The binder covers a patch of the toxin made from its first β-strand and the chain end leading into it, the faces of two helices, and the edge of a neighboring strand. That patch is rich in arginine, with small nonpolar stretches and one prominent acidic residue between the positive charges. The target belongs to the RelE/ParE family, toxins that bacteria typically hold in check with a partner antitoxin. The binder is a nanobody, a single antibody domain that makes contact mainly through three loops, CDR1 to CDR3.

Target toxin: MKPVNLSRRAETDLAEAVGFIARENPAAAIAMRHRIAEAFALFARFPEAGIAQPGQAERILQAKGTPYRLIYRSDMAGVVILRIWHGARSWPPVS
Starting nanobody, the first reference: QVQLQESGGGLEQPGGSLRLSCATSGVTGRIRSMGWYRQAPGKQRELVATFNRGIPPYYADFVEGRFTISRDNAKNTVYLQMNGLRPEDTAVYYCHAALDTDDPYESANYWGQGTQVTVSS

A model of the two together, with the target as the first chain:
């Protein structure tokens, strides 16, 4: 098993997502934080669980129970969640 | 320069308790995450508990509410309170830390040398 952490950019993504959700539904914002924590268990055991991106090292996994996808990579040192990306947006971004 | 030092391991009886500590030194940047991992003989290292900024502490399913991770932010020290110890908890326990770097997508990863926990059967 490998260590799992959020990149500094993914921490910002999480804060923005949580802040957006909490304006209308504080309970859902709390639940989202827990769903991200559950994904840590999955990545620690199964770092290749996400769908590989053509020509890139990144993988994508839907954060179950949320509208967000986790963009992450796995290497010898561990798993790093790179971005927390709303499913309505294309990845990678066009601009 | 960055060093993690575990302590608090030892021999216990089933149902007993231990408190593991992980002290950091040489840290000049922000700690992104800290956590505990364990490795039993002949098994892969597995996550026990972790802190990450912005999300609740995570515990592996096998913990079953028996262990509690905590942090002293002033000292960058993480603890693992282990209650209700079982023989299957016998392992070397490792502390891990991920620190920020100049690259927002990268982390600097550090491991301690490990502390032995043995629970007699």
């Amino acid at each position: 098993m490998k260590p799992v952490n959020l990149s500094r950019r993914a921490e910002t993504d999480l804060a923005e997502a949580v802040g957006f959700i909490a304006r209308e539904n504080p309970a859902a914002a709390i639940a989202m934080r827990h769903r991200i924590a559950e994904a840590f268990a999955l990545f620690a055991r199964f770092p290749e669980a996400g769908i590989a991106q053509p020509g890139q090292a990144e993988r994508i996994l839907q954060a179950k129970g949320t509208p967000y996808r986790l963009i992450y990579r796995s290497d010898m040192a561990g798993v790093v969640i790179l971005r927390i990306w709303h499913g309505a947006r294309s990845w990678p971004p066009v601009s | 320069q960055v060093q993690l030092q575990e302590s608090g391991g030892g021999l216990e009886q089933p149902g007993g308790s231990l408190r593991l500590s992980c002290a950091t030194s040489g840290v000049t940047g922000r700690i992104r995450s800290m956590g505990w991992y364990r490795q039993a003989p002949g098994k892969q290292r597995e996550l026990v508990a972790t802190f990450n900024r912005g999300i609740p502490p995570y515990y592996a399913d096998f913990v079953e509410g028996r262990f509690t991770i905590s942090r002293d932010n002033a000292k960058n020290t993480v603890y693992l309170q282990m209650n209700g110890l079982r023989p299957e908890d016998t392992a070397v326990y490792y502390c891990h830390a991920a620190l920020d770097t100049d690259d927002p997508y990268e982390s600097a990863n550090y491991w301690g040398q490990g502390t032995q926990v043995t629970v007699s059967s």

Binder residues are numbered sequentially along the chain, not by an antibody scheme. Every structure and binding outcome here was computed rather than measured, and any of them could be wrong.

In the starting model, CDR1 reached the target's first strand and helix: binder R30 paired with target E11, and binder R32 hydrogen-bonded to target N5 and the backbone of L6. CDR2 lay along the second helix, with binder I55 packed on target I36, A37 and F40. CDR3 covered the arginines, with binder Y105 against target R9, L82 and R83 and binder E106 in a salt bridge with target R73. Each candidate below was compared with the reference, the best design up to that point.

**Candidate 1: S107->F**

Predicted affinity after S107->F stood level with that of the reference, which was kept. S107, in CDR3, had only grazed target N5 and V80; F107 packed against both. Nearby, binder S33 gained a hydrogen bond to N5 while R32 lost its own. The added aromatic contact was probably offset by such losses.

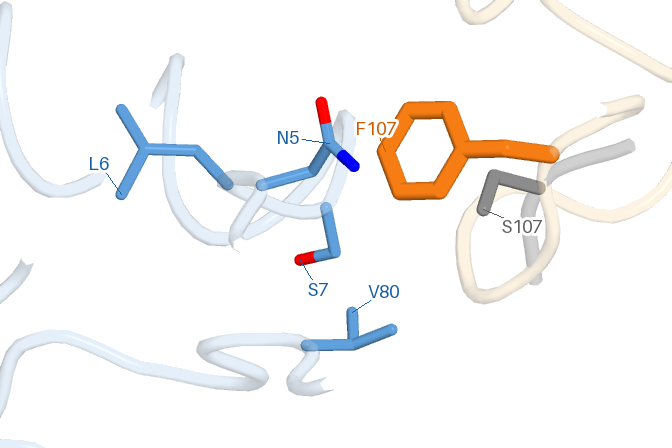
Close-up of S107->F near target N5, L6, S7 and V80, with the old side chain in gray, the new one in orange and the target's residues in blue. These views use one predicted model apiece and draw its polar contacts as dashes; the discussion ignores those that don't recur across predictions.

**Candidate 2: Y105->L**

The modelled interaction made by the Y105->L variant lost strength against the reference, which stayed in place. Y105, in CDR3, had packed on target R9, L82 and R83, and its backbone had hydrogen-bonded to R73. L105 kept R9 and L82 but lost R83 and the backbone bond. Leucine is smaller and not aromatic, so it likely covered the arginines less well.

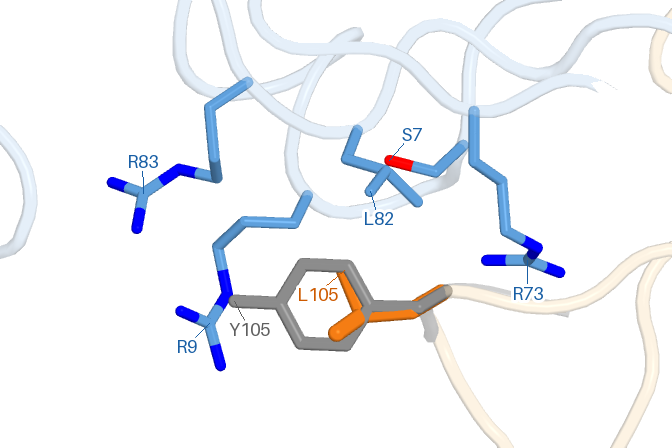
Close-up of Y105->L with target S7, R9, R73, L82 and R83.

**Candidate 3: P56->R**

For P56->R, the predicted binding call was far weaker than the reference, which was retained. P56, in CDR2, had packed on target R33 and H34. The model gave no dependable placement for the variant, so its new contacts cannot be read. One likely problem is charge: arginine put a second positive group beside R33.

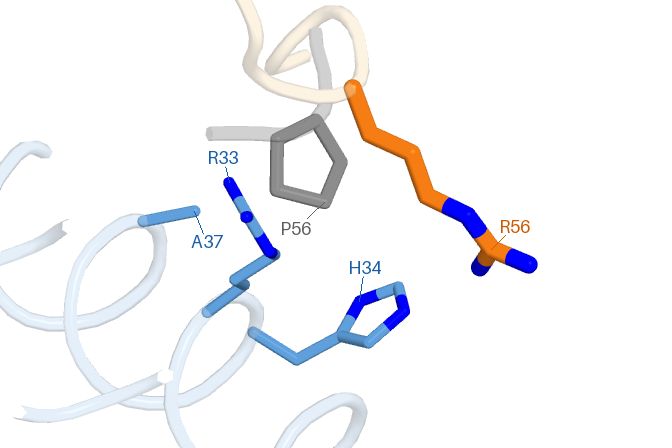
P56->R laid onto the earlier design's pose, with target R33, H34 and A37.

**Candidate 4: Y58->F**

Computed against the reference, Y58->F was flat for binding, and the reference did not change. Y58 sits at the end of CDR2, where it had packed on target A37 and A41. F58 packed on F40 and A41 instead. The two side chains differ only by a hydroxyl group, which apparently mattered little here.

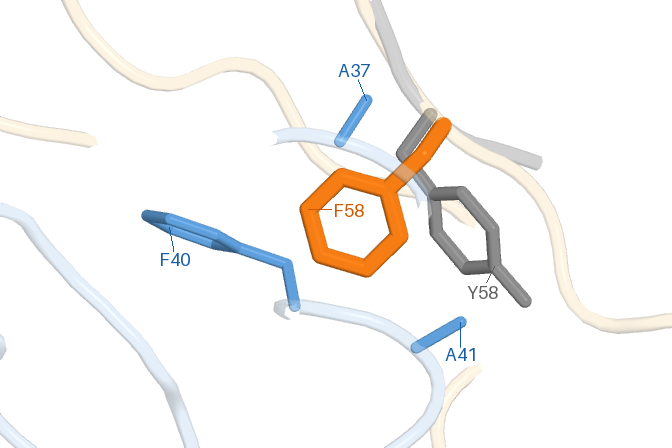
Close-up of Y58->F with target A37, F40 and A41.

**Candidate 5: R32->Y**

Predicted affinity after R32->Y stood far below that of the reference, which was kept. R32, in CDR1, had hydrogen-bonded to target N5 and the backbone of L6 and packed on N5 and S7, despite lying near the like-charged R8. The variant's pose was too uncertain to show what replaced those contacts. A bulky aromatic ring may simply be a poor substitute for a long, flexible polar chain.

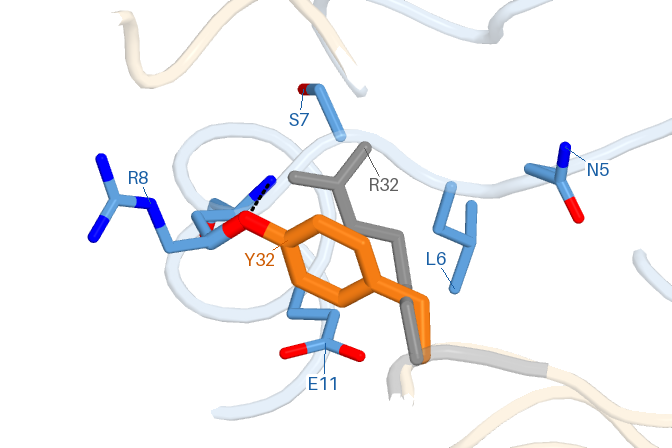
Close-up of R32->Y with target N5, L6, S7, R8 and E11.

**Candidate 6: Y58->Q with Y105->D**

The modelled interaction made by the Y58->Q, Y105->D variant gained strength over the reference, and this double variant became the new reference. In CDR2, Q58 still packed on target A37 but no longer on A41. In CDR3, D105 kept only L82 from the packing Y105 had made. Binder P104 also lost its backbone hydrogen bond with R8. These contacts do not explain the gain, and the pair alone cannot show which replacement supplied it.

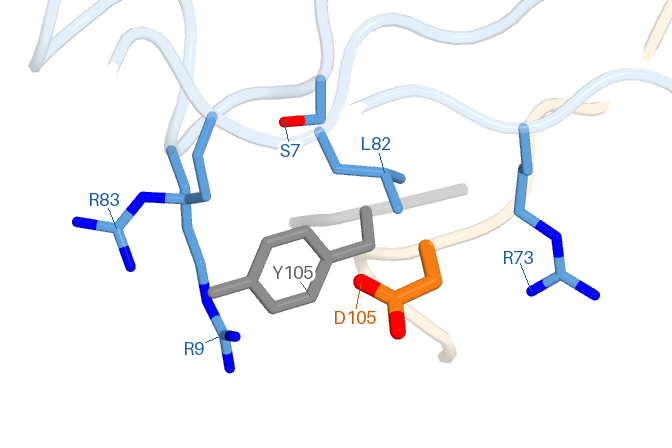
Close-up of Y105->D with target S7, R9, R73, L82 and R83.

**Candidate 7: G54->Y with S107->H**

For G54->Y with S107->H, the predicted binding call was far weaker than the reference, which was retained. G54, in CDR2, had offered a backbone hydrogen bond to target R33, and S107, in CDR3, had hydrogen-bonded to N5. No trustworthy pose emerged for the variant, so the fate of both contacts is unknown. Tyrosine's bulk where glycine had no side chain may have disturbed the fit, but the two effects cannot be separated.

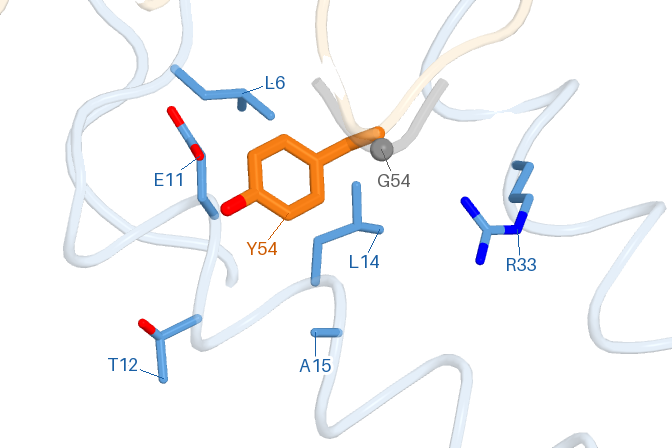
G54->Y laid onto the earlier design's pose, with target L6, E11, T12, L14, A15 and R33.

**Candidate 8: S107->V**

Computed against the reference, S107->V was positive for binding and became the new reference. S107 had hydrogen-bonded to target N5; V107 merely skimmed N5 and V80. Meanwhile binder R32 moved off N5 and S7, packed on R8 and E11, and hydrogen-bonded to the backbone of L6. A compact nonpolar side chain may suit the space near V80, though the contacts give only partial support.

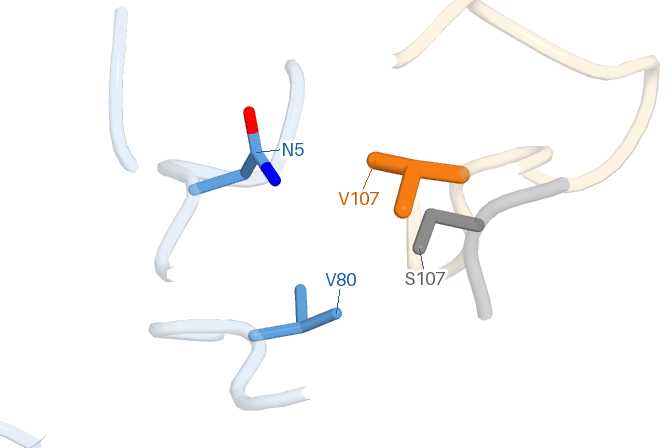
Close-up of S107->V with target N5 and V80.

**Candidate 9: D105->Y**

Predicted affinity after D105->Y stood above that of the reference, so this variant took its place. The replacement restored the original CDR3 tyrosine. D105 had packed only on target L82; Y105 packed on R9, L82 and R83, and the backbone hydrogen bond to R73 remained. The salt bridge from binder R30 to E11 was lost. As with Y105->L, the broad aromatic side chain seemed the better cover for this arginine-rich spot. The result also suggests, without proving it, that Q58 was behind the gain of candidate 6.

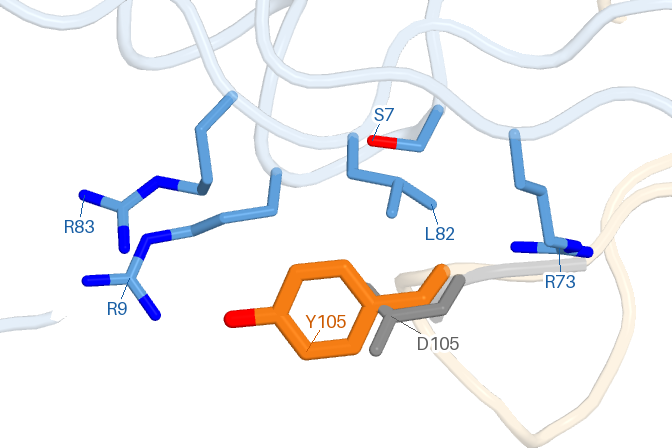
Close-up of D105->Y with target S7, R9, R73, L82 and R83.

**Candidate 10: N109->D**

The modelled interaction made by the N109->D variant lost strength against the reference, which stayed in place. N109, late in CDR3, had only light contact with target P3, N5 and A77, and D109 touched the same three just as lightly. The contacts therefore do not explain the drop. The new negative charge, with no positive partner among them, is a possible cause.

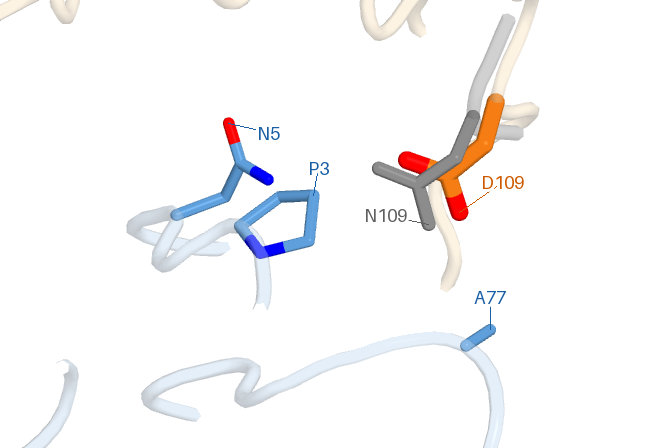
Close-up of N109->D with target P3, N5 and A77.

**Candidate 11: G54->W with H96->F**

For G54->W with H96->F, the predicted binding call was far weaker than the reference, which was retained. In CDR2, W54 kept the backbone hydrogen bond to target R33 and added contacts with E11, L14 and A15. In CDR3, F96 packed on P3 just as H96 had. Binder N52 lost its packing on F40. More contact did not mean better predicted binding, and the listed contacts do not say why; crowding by the large tryptophan is one possibility.

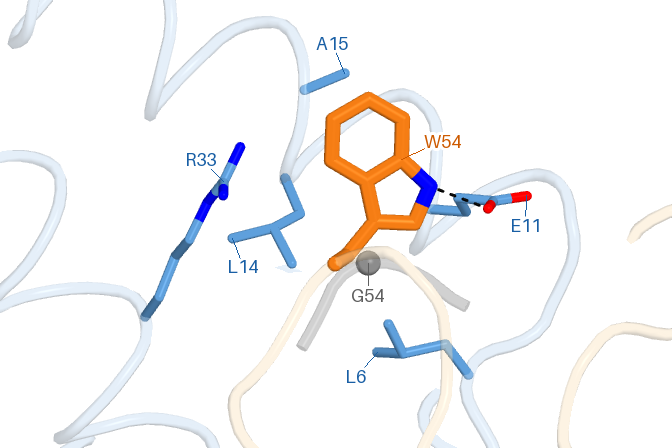
Close-up of G54->W with target L6, E11, L14, A15 and R33.

**Candidate 12: R32->L with R53->V**

Computed against the reference, R32->L with R53->V was negative for binding, and the reference did not change. R32, in CDR1, and R53, in CDR2, had both formed salt bridges with target E11. L32 only brushed N5, L6 and E11, while V53 still packed on E11. Binder R30 regained its salt bridge with E11, but that was apparently not enough. Two nonpolar side chains probably served the acidic E11 poorly, though their shares cannot be divided.

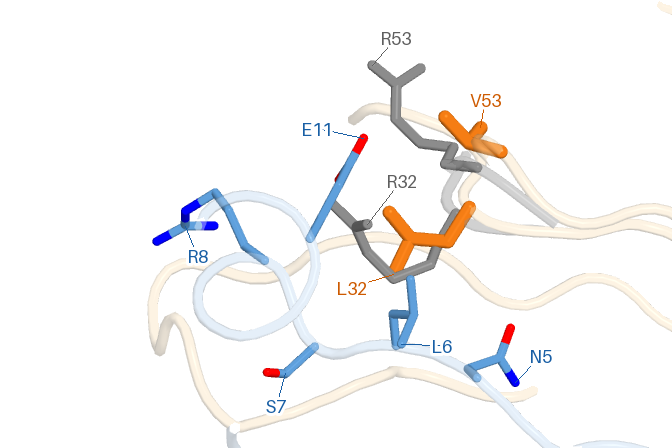
Close-up of R32->L and R53->V with target N5, L6, S7, R8 and E11.

**Candidate 13: R32->Q with N109->H**

Predicted affinity after R32->Q with N109->H stood level with that of the reference, which was kept. Q32 packed on target L6 and hydrogen-bonded to E11, replacing the arginine's salt bridge. H109 packed on P3 and A77, which N109 had only grazed. Binder R30 again paired with E11, possibly compensating for the charge lost at position 32.

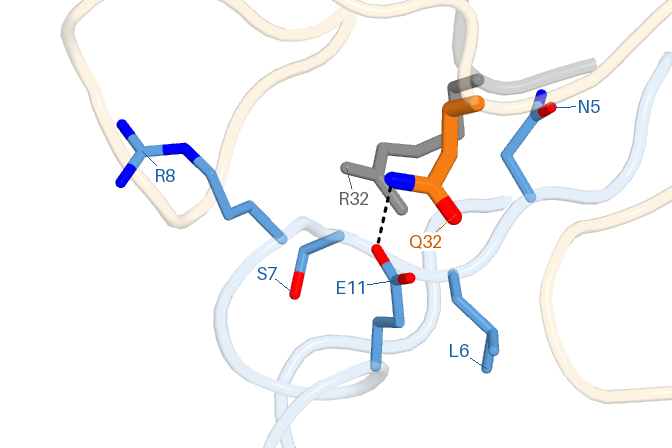
Close-up of R32->Q, from the candidate that also carried N109->H, with target N5, L6, S7, R8 and E11.

**Candidate 14: N109->H**

The modelled interaction made by the N109->H variant kept the strength of the reference, which stayed in place. This was one half of the previous pair, tested alone. H109 again packed on target P3 and A77. The larger ring added contact, but evidently little predicted benefit.

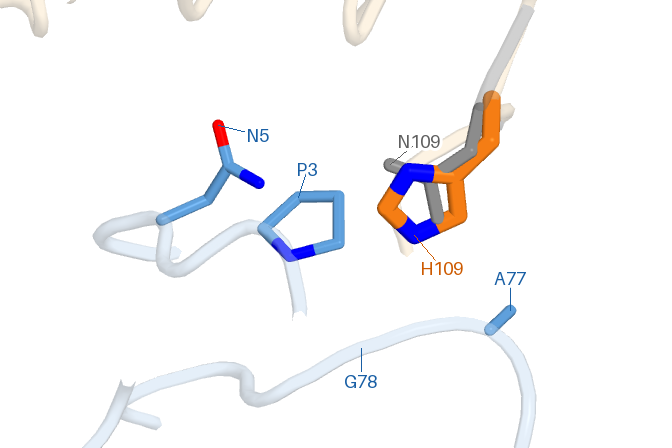
Close-up of N109->H with target P3, N5, A77 and G78.

**Candidate 15: R32->Q**

For R32->Q, the predicted binding call was unchanged relative to the reference, which was retained. This was the other half of the pair. Q32 kept the hydrogen bond to the backbone of target L6 and packed on that residue, but gave up the salt bridge with E11. Binder R30 formed one instead. A polar side chain without charge thus seemed adequate here.

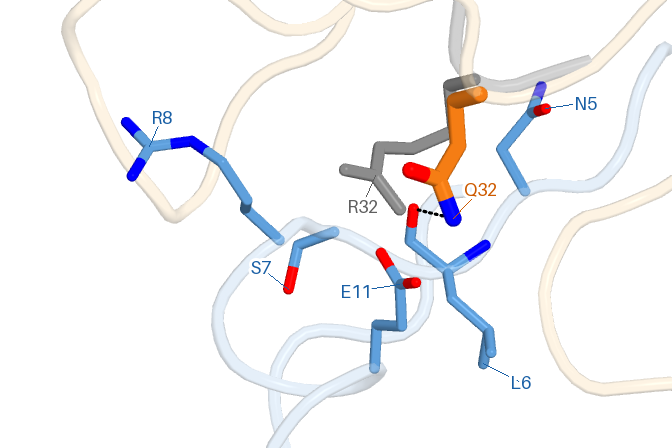
Close-up of R32->Q as a single replacement, with target N5, L6, S7, R8 and E11.

**Candidate 16: D100->Y**

Computed against the reference, D100->Y was flat for binding, and the reference did not change. D100, in CDR3, had packed on target R8. Y100 packed on S7, R8 and E11 and hydrogen-bonded to E11 and the backbones of L6 and S7. Binder R32, however, lost its hydrogen bond to L6 and its packing on R8. The gains and losses probably balanced.

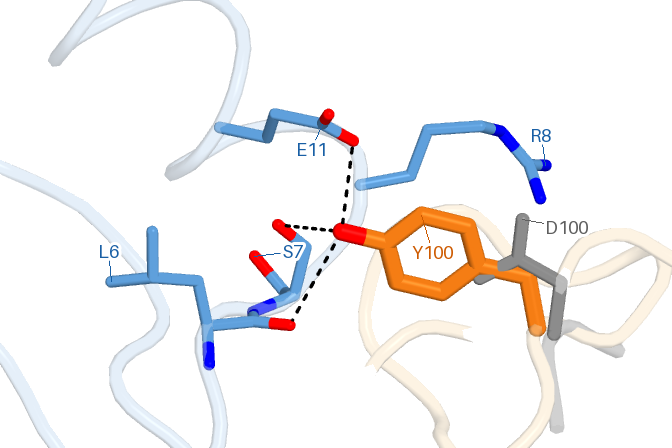
Close-up of D100->Y with target L6, S7, R8 and E11.

**The final design**

The best design overall was the one from candidate 9. It differs from the start by two replacements, Y58->Q and S107->V, and its binding was predicted to be far stronger than the start's.

Final nanobody: QVQLQESGGGLEQPGGSLRLSCATSGVTGRIRSMGWYRQAPGKQRELVATFNRGIPPQYADFVEGRFTISRDNAKNTVYLQMNGLRPEDTAVYYCHAALDTDDPYEVANYWGQGTQVTVSS

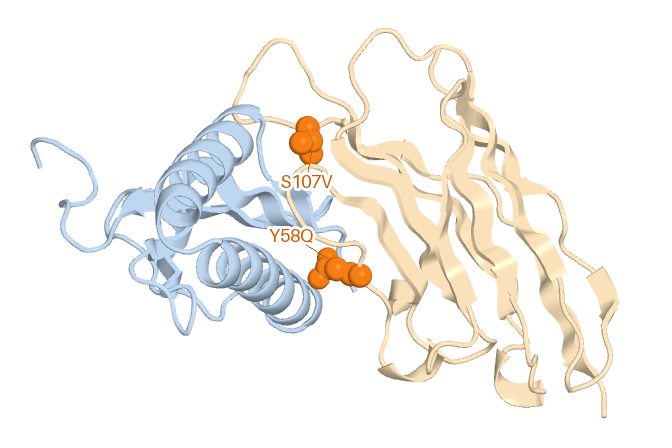
The whole final complex, with the target in pale blue, the binder in pale orange and the side chains that differ from the start as orange spheres.

**What this target wants from a binder**

The predictions favor a broad aromatic side chain at binder position 105, over target R9, L82 and R83; leucine and aspartate both compared poorly with tyrosine there. At 107, beside N5 and V80, compact nonpolar valine did better than serine, while phenylalanine brought no gain over serine in the earlier background. At 58, against the helix around A37, glutamine is favored, though it was only tested alongside another replacement.

Near L6 and E11, position 32 appears to need a flexible polar side chain: arginine and glutamine were level, tyrosine was far worse, and leucine was worse when paired with a change at 53. At 56, proline is preferred to an arginine facing R33. Large aromatics at 54 are best avoided, although both came with a second replacement. At 109, asparagine and histidine were equivalent, while a negative charge was unfavorable. Position 100 tolerated either aspartate or tyrosine. Above all, added contacts alone were a poor guide to predicted strength.